# Changing a minibinder against a bacterial helix-turn-helix domain-containing protein

The target is a helix-turn-helix domain-containing protein from bacteria.

Target sequence: MNIGITLRQIRKDKKMTQQELADKIEISRSYLSDIENGQKNPSVETVKKLADKLGVTVAYLTSGNKMLSDLTDDEKKEQLSQLRFKLNQDNTKLELNLKSNLFELIQRDLKYLDVHYFNNVYNFYELEKTEDDNLLFISVLLQMLRQHKMSGSKEAYDDIINDFDDFLKRYLNIK

Starting minibinder: NDSFSSYDFYKDLFVLKDFIEELIEEYPDKSDRLRKVLDRLFRIAFNPGRFDEETINEILQELEDILSD

Computed backbone of the complex, before any changes:
């Protein structure tokens, strides 16, 4: 576990010396230094004290990845600002960017399987292009598969299966 | 009679979906609440006549509330 690097970074960001942090959690500065340098593995109790005094989650300290509650108010505002920026973008620019990706893809040295795959997508689009709900479902499904690849859950599996079952019943006109 | 561009509606839907899914993946400590918002978004996606500016604002407010906790 790479606690030492994360611990040092958080401590420096809060402008604390090793002595100050060590005093607050009642350990020696040399022990804290050993933890930061990866020479010793701290106990669960020590990790909890470190996280508490630093005002971060144990998960952040042990993983090196911030949890949402570890973000500052400014970092949280930046997340929402990025979302609002994307929501307010002109569709024309977004459309051109996506078209550029498709042009680049088609120019690659595509193999028979690749071209056949995209041709099936083309034929489905031609069939369904006036049925926005059908295009939406397939587009969302592909995105869900990509987002959950190799990192999915039973819940994600159940959700995808249920949504696809509902779609199939409607699409195939099955009661 | 659809009076709005389908690109605006679907663009907003996909932007919101991507954002919420990225938050769930990156920040596990709020994943349960974020999944509930995502569930609501999926239900709107399968009934698109209900997706409008008020719905977007409601989703944005709930995301802001989750981030503020």
């Amino acid at each position: 576990m790479n606690i030492g690097i994360t611990l040092r970074q958080i401590r420096k960001d809060k402008k604390m010396t090793q002595q100050e942090l060590a005093d607050k959690i009642e350990i020696s500065r040399s022990y804290l230094s050993d933890i930061e340098n990866g020479q010793k593995n701290p106990s669960v109790e020590t990790v909890k004290k470190l996280a508490d005094k630093l005002g971060v989650t144990v998960a952040y300290l042990t993983s090196g990845n911030k949890m949402l509650s570890d973000l500052t108010d400014d970092e949280k505002k930046e997340q929402l600002s990025q979302l609002r920026f994307k929501l307010n973008q002109d569709n024309t620019k977004l459309e051109l960017n996506l078209k550029s990706n498709l042009f680049e893809l088609i120019q690659r040295d595509l193999k028979y399987l690749d071209v056949h795959y995209f041709n099936n997508v083309y034929n489905f689009y031609e069939l369904e292009k006036t049925e926005d709900d059908n295009l939406l479902f397939i587009s969302v499904l592909l995105q869900m598969l990509r987002q959950h690849k190799m990192s999915g859950s039973k819940e994600a599996y159940d959700d995808i299966i249920n949504d696809f079952d509902d779609f199939l019943k409607r699409y195939l006109n099955i009661k | 009679n659809d009076s709005f561009s389908s690109y605006d509606f679907y663009k907003d839907l996909f932007v919101l979906k991507d954002f919420i899914e990225e938050l769930i993946e990156e920040y596990p400590d709020k994943s349960d609440r974020l999944r509930k918002v995502l569930d609501r978004l999926f239900r709107i996606a399968f009934n698109p006549g209900r997706f409008d500016e008020e719905t977007i604002n409601e989703i944005l407010q709930e995301l802001e509330d989750i981030l503020s906790d």

Every structure and binding outcome here is computed, and none is measured.

## 1. F19→Y, Y27→Q and L60→V

The starting design is the first baseline. Its F19 packs against target Q79 and L83, its loop residue Y27 against target K66, M67, L68 and L71, and its L60 against target L83 and L87.

According to the prediction, this variant binds worse than the baseline. It has no reliable docked structure to inspect. Each change adds polarity or removes bulk at a largely hydrophobic contact, so any could be responsible.

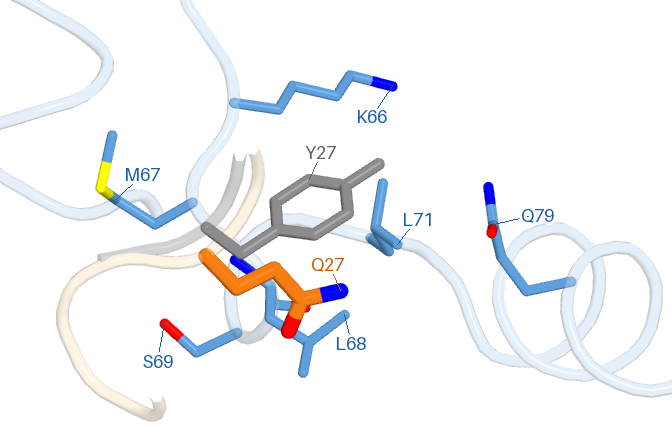
Y27→Q, laid onto the earlier pose near target K66, M67, L68 and L71, with the old side chain gray, the new one orange and target residues blue. The close-ups each come from a single predicted structure, whose polar contacts are dashed; only those that persist from model to model count as bonds in the text.

## 2. F14→H and F46→Y

Binder F14, in helix 1, only grazes target L136, S139 and Q143. Binder F46, in helix 2, rests on target F137 and D163.

The model suggests that these changes lower affinity. No convincing complex emerges. Both make a hydrophobic ring more polar, which may be costly to bury, but their effects cannot be separated.

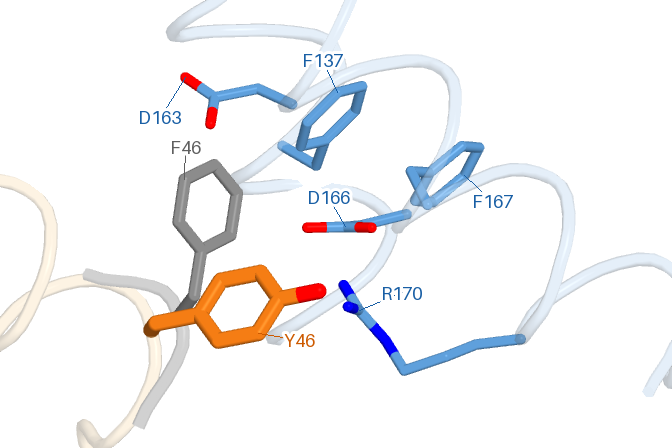
F46→Y, laid onto the earlier pose beside target F137 and D163.

## 3. Y10→P and Y27→F

Binder Y10, in helix 1, touches target D132 and L136, while Y27 lies against target K66, M67, L68 and L71.

In the prediction, the pair seems binding-neutral, so the baseline stays. Binder F27 keeps the tyrosine's contacts, suggesting that the hydroxyl is dispensable here. P10 has no lasting contact, and binder R43 gains a salt bridge to target D163, which might offset that loss.

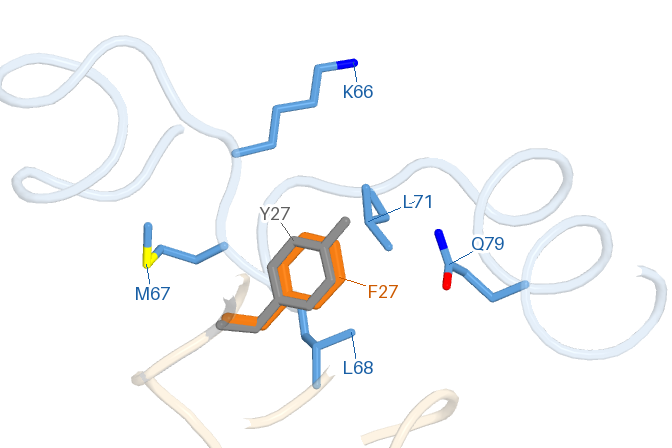
Y27→F beside target K66, M67, L68 and L71, with the old binder laid onto the new pose.

## 4. K11→R, A45→K and S68→T

Binder K11 hydrogen-bonds to the backbone of target L87 and packs against N91 and L94. Binder A45 just brushes target L136, and binder S68 just brushes target K76.

This variant is predicted to bind much like the baseline and is not kept. Binder R11 hydrogen-bonds to target N91 and the backbone of K86, L87 and Q89. Binder K45 reaches target V140 and Q143, and binder E22 pairs with target K86, while T68 remains marginal. Binder Y10, L16 and F42 each lose some packing, perhaps cancelling the gains.

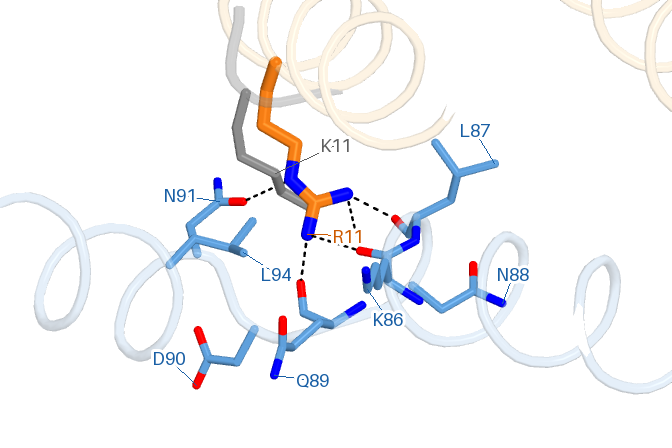
K11→R beside target K86, L87, Q89, N91 and L94.

## 5. D18→Y and E25→T

Neither of these helix 1 residues holds a consistent contact with the target.

The model suggests that affinity falls. It cannot place the variant with confidence, and the old contacts offer no explanation. Both changes remove negative charge, but whether that matters is unresolved.

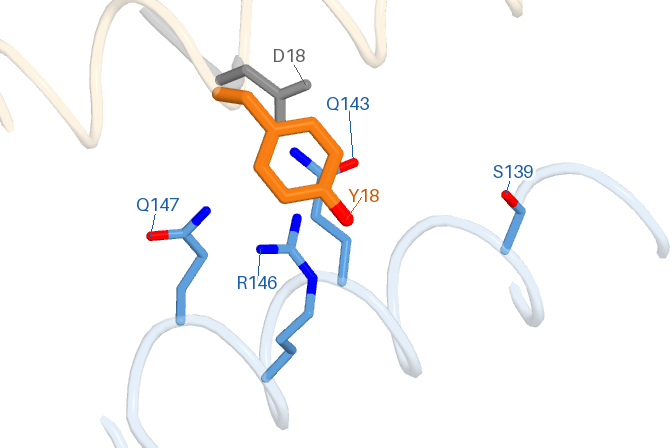
D18→Y, laid onto the earlier pose near target S139, Q143, R146 and Q147.

## 6. Y27→V

This single change replaces the binder's loop ring, which covers target K66, M67, L68 and L71.

Valine seems to hurt predicted binding, and no dependable pose results. It is probably too short to span this patch. A need for a broad ring would also fit the tolerated phenylalanine and the weaker glutamine-containing variant.

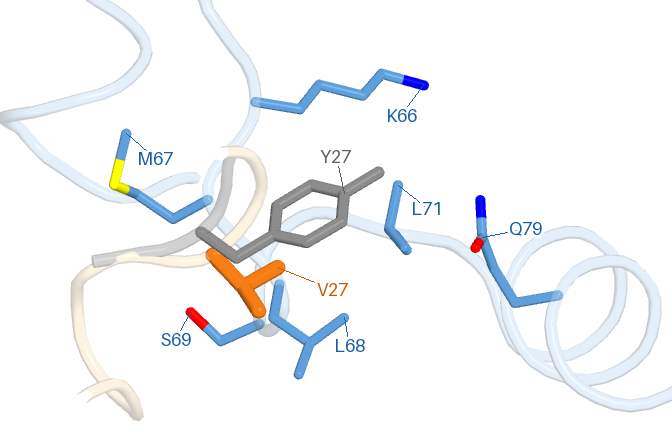
Y27→V, laid onto the earlier pose near target K66, M67, L68 and L71.

## 7. D8→H

Binder D8, early in helix 1, forms a hydrogen bond with target N91.

According to the prediction, the variant binds about as well as the baseline, which is retained. Histidine makes no stable target contact, so the original bond probably contributes little. Exposed hydrogen bonds often do little because water can replace them.

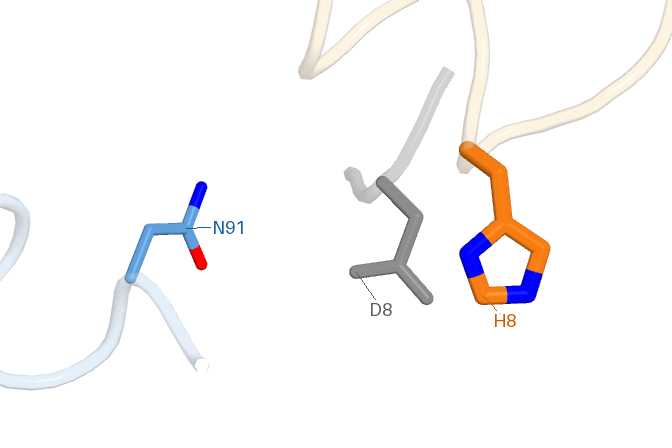
D8→H beside target N91.

## 8. K11→E

This change reverses the charge of binder K11, which bonds to the target's L87 backbone and lies along N91 and L94.

The model suggests lower affinity than before. The variant's placement is uncertain, but chemistry offers a likely reason. Lysine and arginine can donate hydrogen bonds to backbone carbonyls, whereas glutamate's carboxylate cannot.

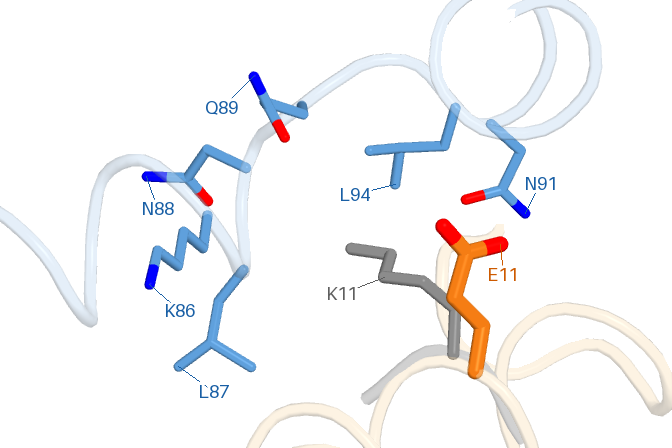
K11→E, laid onto the earlier pose near target L87, N91 and L94.

## 9. D18→T and I66→W

Binder D18 has no regular partner, and binder I66, in helix 3, makes only glancing contact with target L68.

The pair appears to weaken predicted binding. Again, no trustworthy complex forms. Tryptophan may crowd its surroundings, or the aspartate may matter indirectly. Both variants lacking D18 fare worse, but each carries a second change.

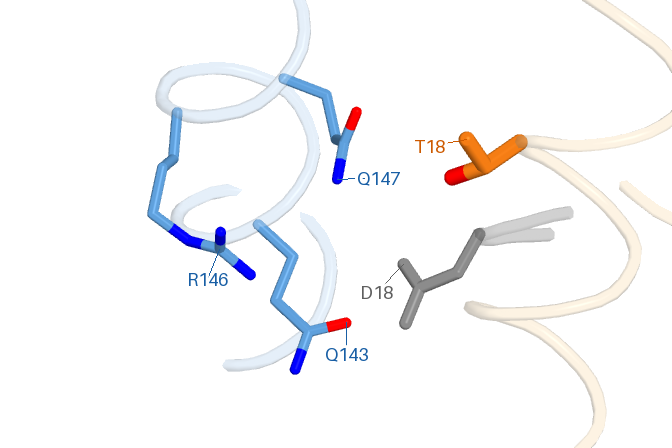
D18→T near target Q143, R146 and Q147.

## 10. S68→F

Binder S68, near the end of helix 3, scarcely reaches target K76.

According to the prediction, this variant binds far better, and it becomes the baseline. Binder F68 packs against target D73 and K76. Although both are charged, their side-chain carbons offer a surface for a ring. Phenylalanine probably covers an area that serine and threonine are too small to reach.

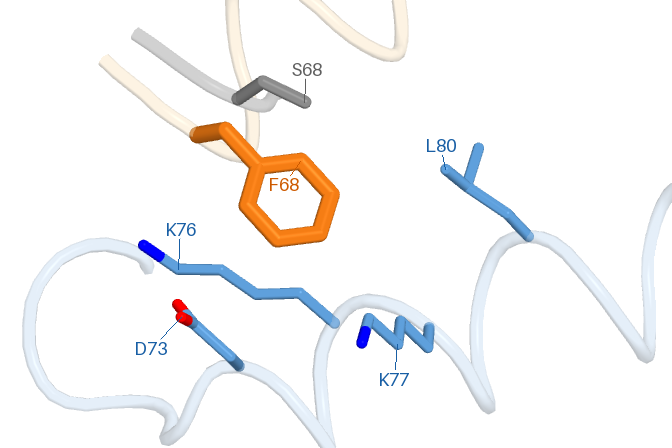
S68→F beside target D73, K76, K77 and L80.

## 11. L23→K

Binder L23, in helix 1, lightly touches target Q79.

The model suggests that lysine leaves affinity below that of the F68 baseline, so it is set aside. Binder K23 and Y27 both gain hydrogen bonds to target Q79. However, binder D29 loses its packing on target L68 and its hydrogen bonds to S69. In this setting, the loosened loop may cost more than the new bonds return.

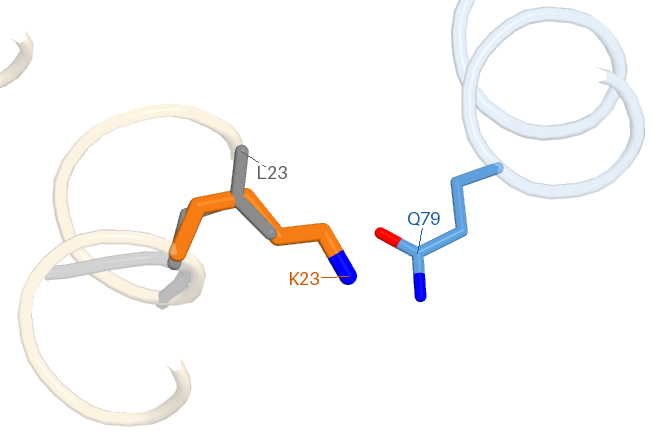
L23→K beside target Q79.

## 12. F46→L

In the current baseline, binder F46 contacts target F137, V140, M144 and D163.

Leucine looks neutral for predicted binding, and the baseline stands. It keeps these partners except M144, while binder A45 loses contact with target V140. The site seems to accept a hydrophobic side chain without requiring a ring.

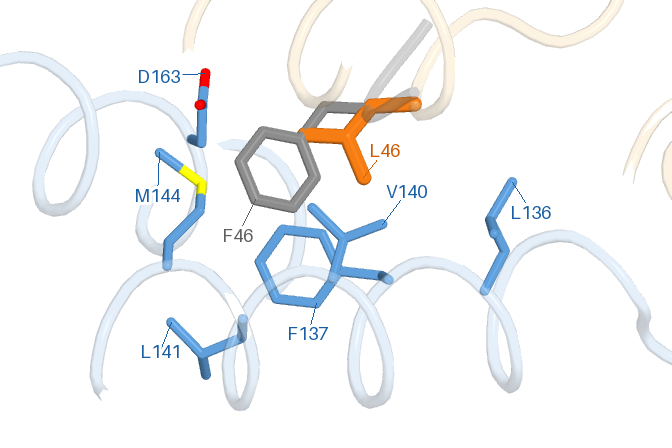
F46→L beside target F137, V140, M144 and D163.

## 13. R35→L

Binder R35, in helix 2, sits at the very edge of contact with target Q147.

The prediction shows no real difference in binding, so arginine stays. Leucine packs against target Q147, binder F9 meets target L136, and binder Y10 bonds to the target's D132 backbone. These additions may be too peripheral to matter.

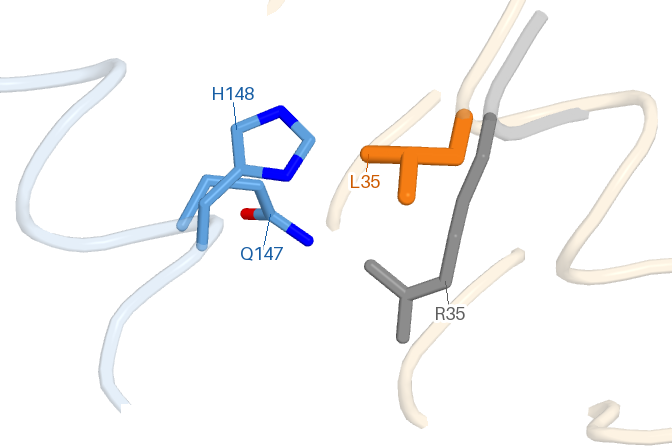
R35→L beside target Q147 and H148.

## 14. F42→Y, F46→L and L67→F

Binder F42 packs against target V140, Q143, M144 and Q147, and F46 against target F137, V140, M144 and D163. Binder L67 touches target L68 and L80, and its backbone bonds to target K76.

The model suggests higher affinity, and all three changes enter the baseline. Binder Y42 gives up target Q147 but hydrogen-bonds to Q143, while L46 again loses target M144. Binder F67 adds packing on target K76 and Q79, and binder Y27 bonds to that same Q79. Since F46→L alone is neutral, the gain probably involves Y42, F67 or the combination.

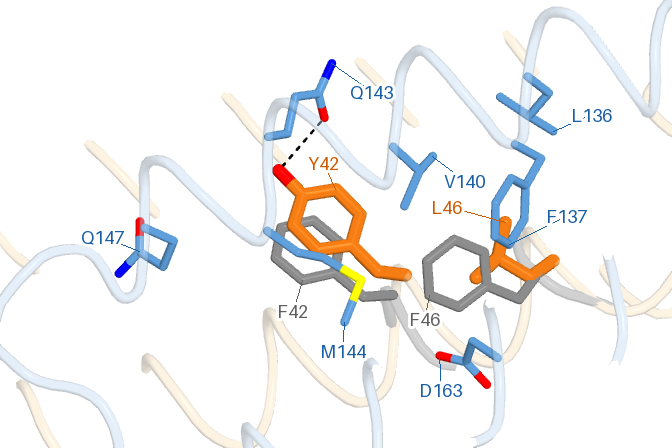
F46→L and F42→Y beside target F137, V140, Q143, M144 and D163.

## 15. K17→M and L23→K

Binder K17 packs against target Q143 and sits near the like charge of target R146. Binder L23 only skims target Q79.

Together these changes seem to help predicted binding, and both are kept. Binder M17 hardly touches target V140 and Q143, but removing the charge plausibly relieves repulsion. Binder K23 again bonds to target Q79, this time with D29's contacts intact. Binder Y7 gains target N91 and E95, and F14 settles on target L136, although binder Y42 loses its hydrogen bond.

Because L23→K alone fares worse on an earlier baseline, either M17 outweighs it or the altered surroundings suit it better.

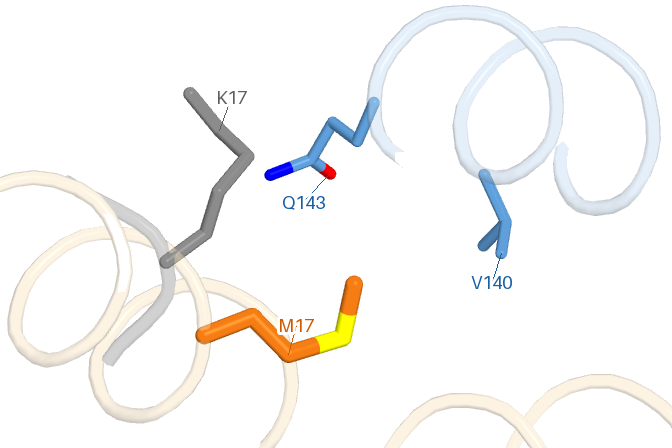
K17→M beside target V140 and Q143.

## The resulting design

Variant 15 is the best overall, with a confidently modelled interface and far better predicted binding than the start. It carries K17→M, L23→K, F42→Y, F46→L, L67→F and S68→F.

Final sequence: NDSFSSYDFYKDLFVLMDFIEEKIEEYPDKSDRLRKVLDRLYRIALNPGRFDEETINEILQELEDIFFD

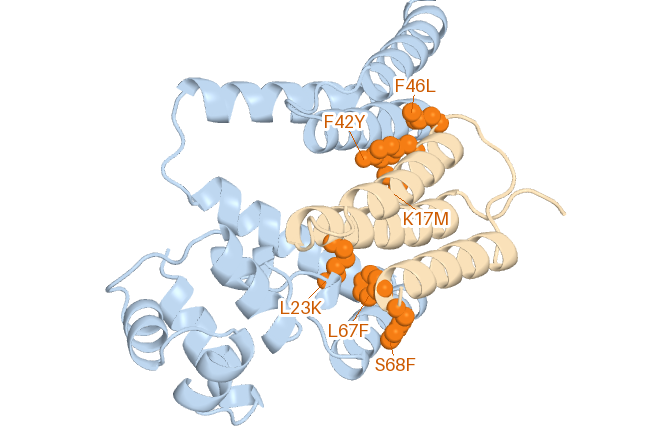
The whole final complex, with the target pale blue, the binder pale orange and side chains that differ from the start as orange spheres.

## What this target wants

The predictions favor aromatic rings at binder 27, over target M67, L68 and L71, and at binder 68, against target D73, K76 and K77. The latter is the clearest single gain. Phenylalanine at binder 67 extends this surface, though its own contribution is untested.

Binder V15, L16, F19 and L60 supply hydrophobic cover along target L80, L83 and L87. Binder F14, Y42 and L46 cover the patch around target L136, F137, V140 and M144, with leucine or phenylalanine serving at 46.

Among polar contacts, the predictions favor a long hydrogen-bond donor, lysine or arginine, at binder 11. They also appear to favor preserving binder D29's bonds to target S69 and, tentatively, keeping D18, which ends up bonded to target Q143.

The modelled results argue against a small side chain at binder 27, an acid at 11 and, less certainly, a positive charge at 17 near target R146. Lysine at binder 23 is favored only alongside other changes, so a new hydrogen bond is best judged together with whatever the rest of the interface loses.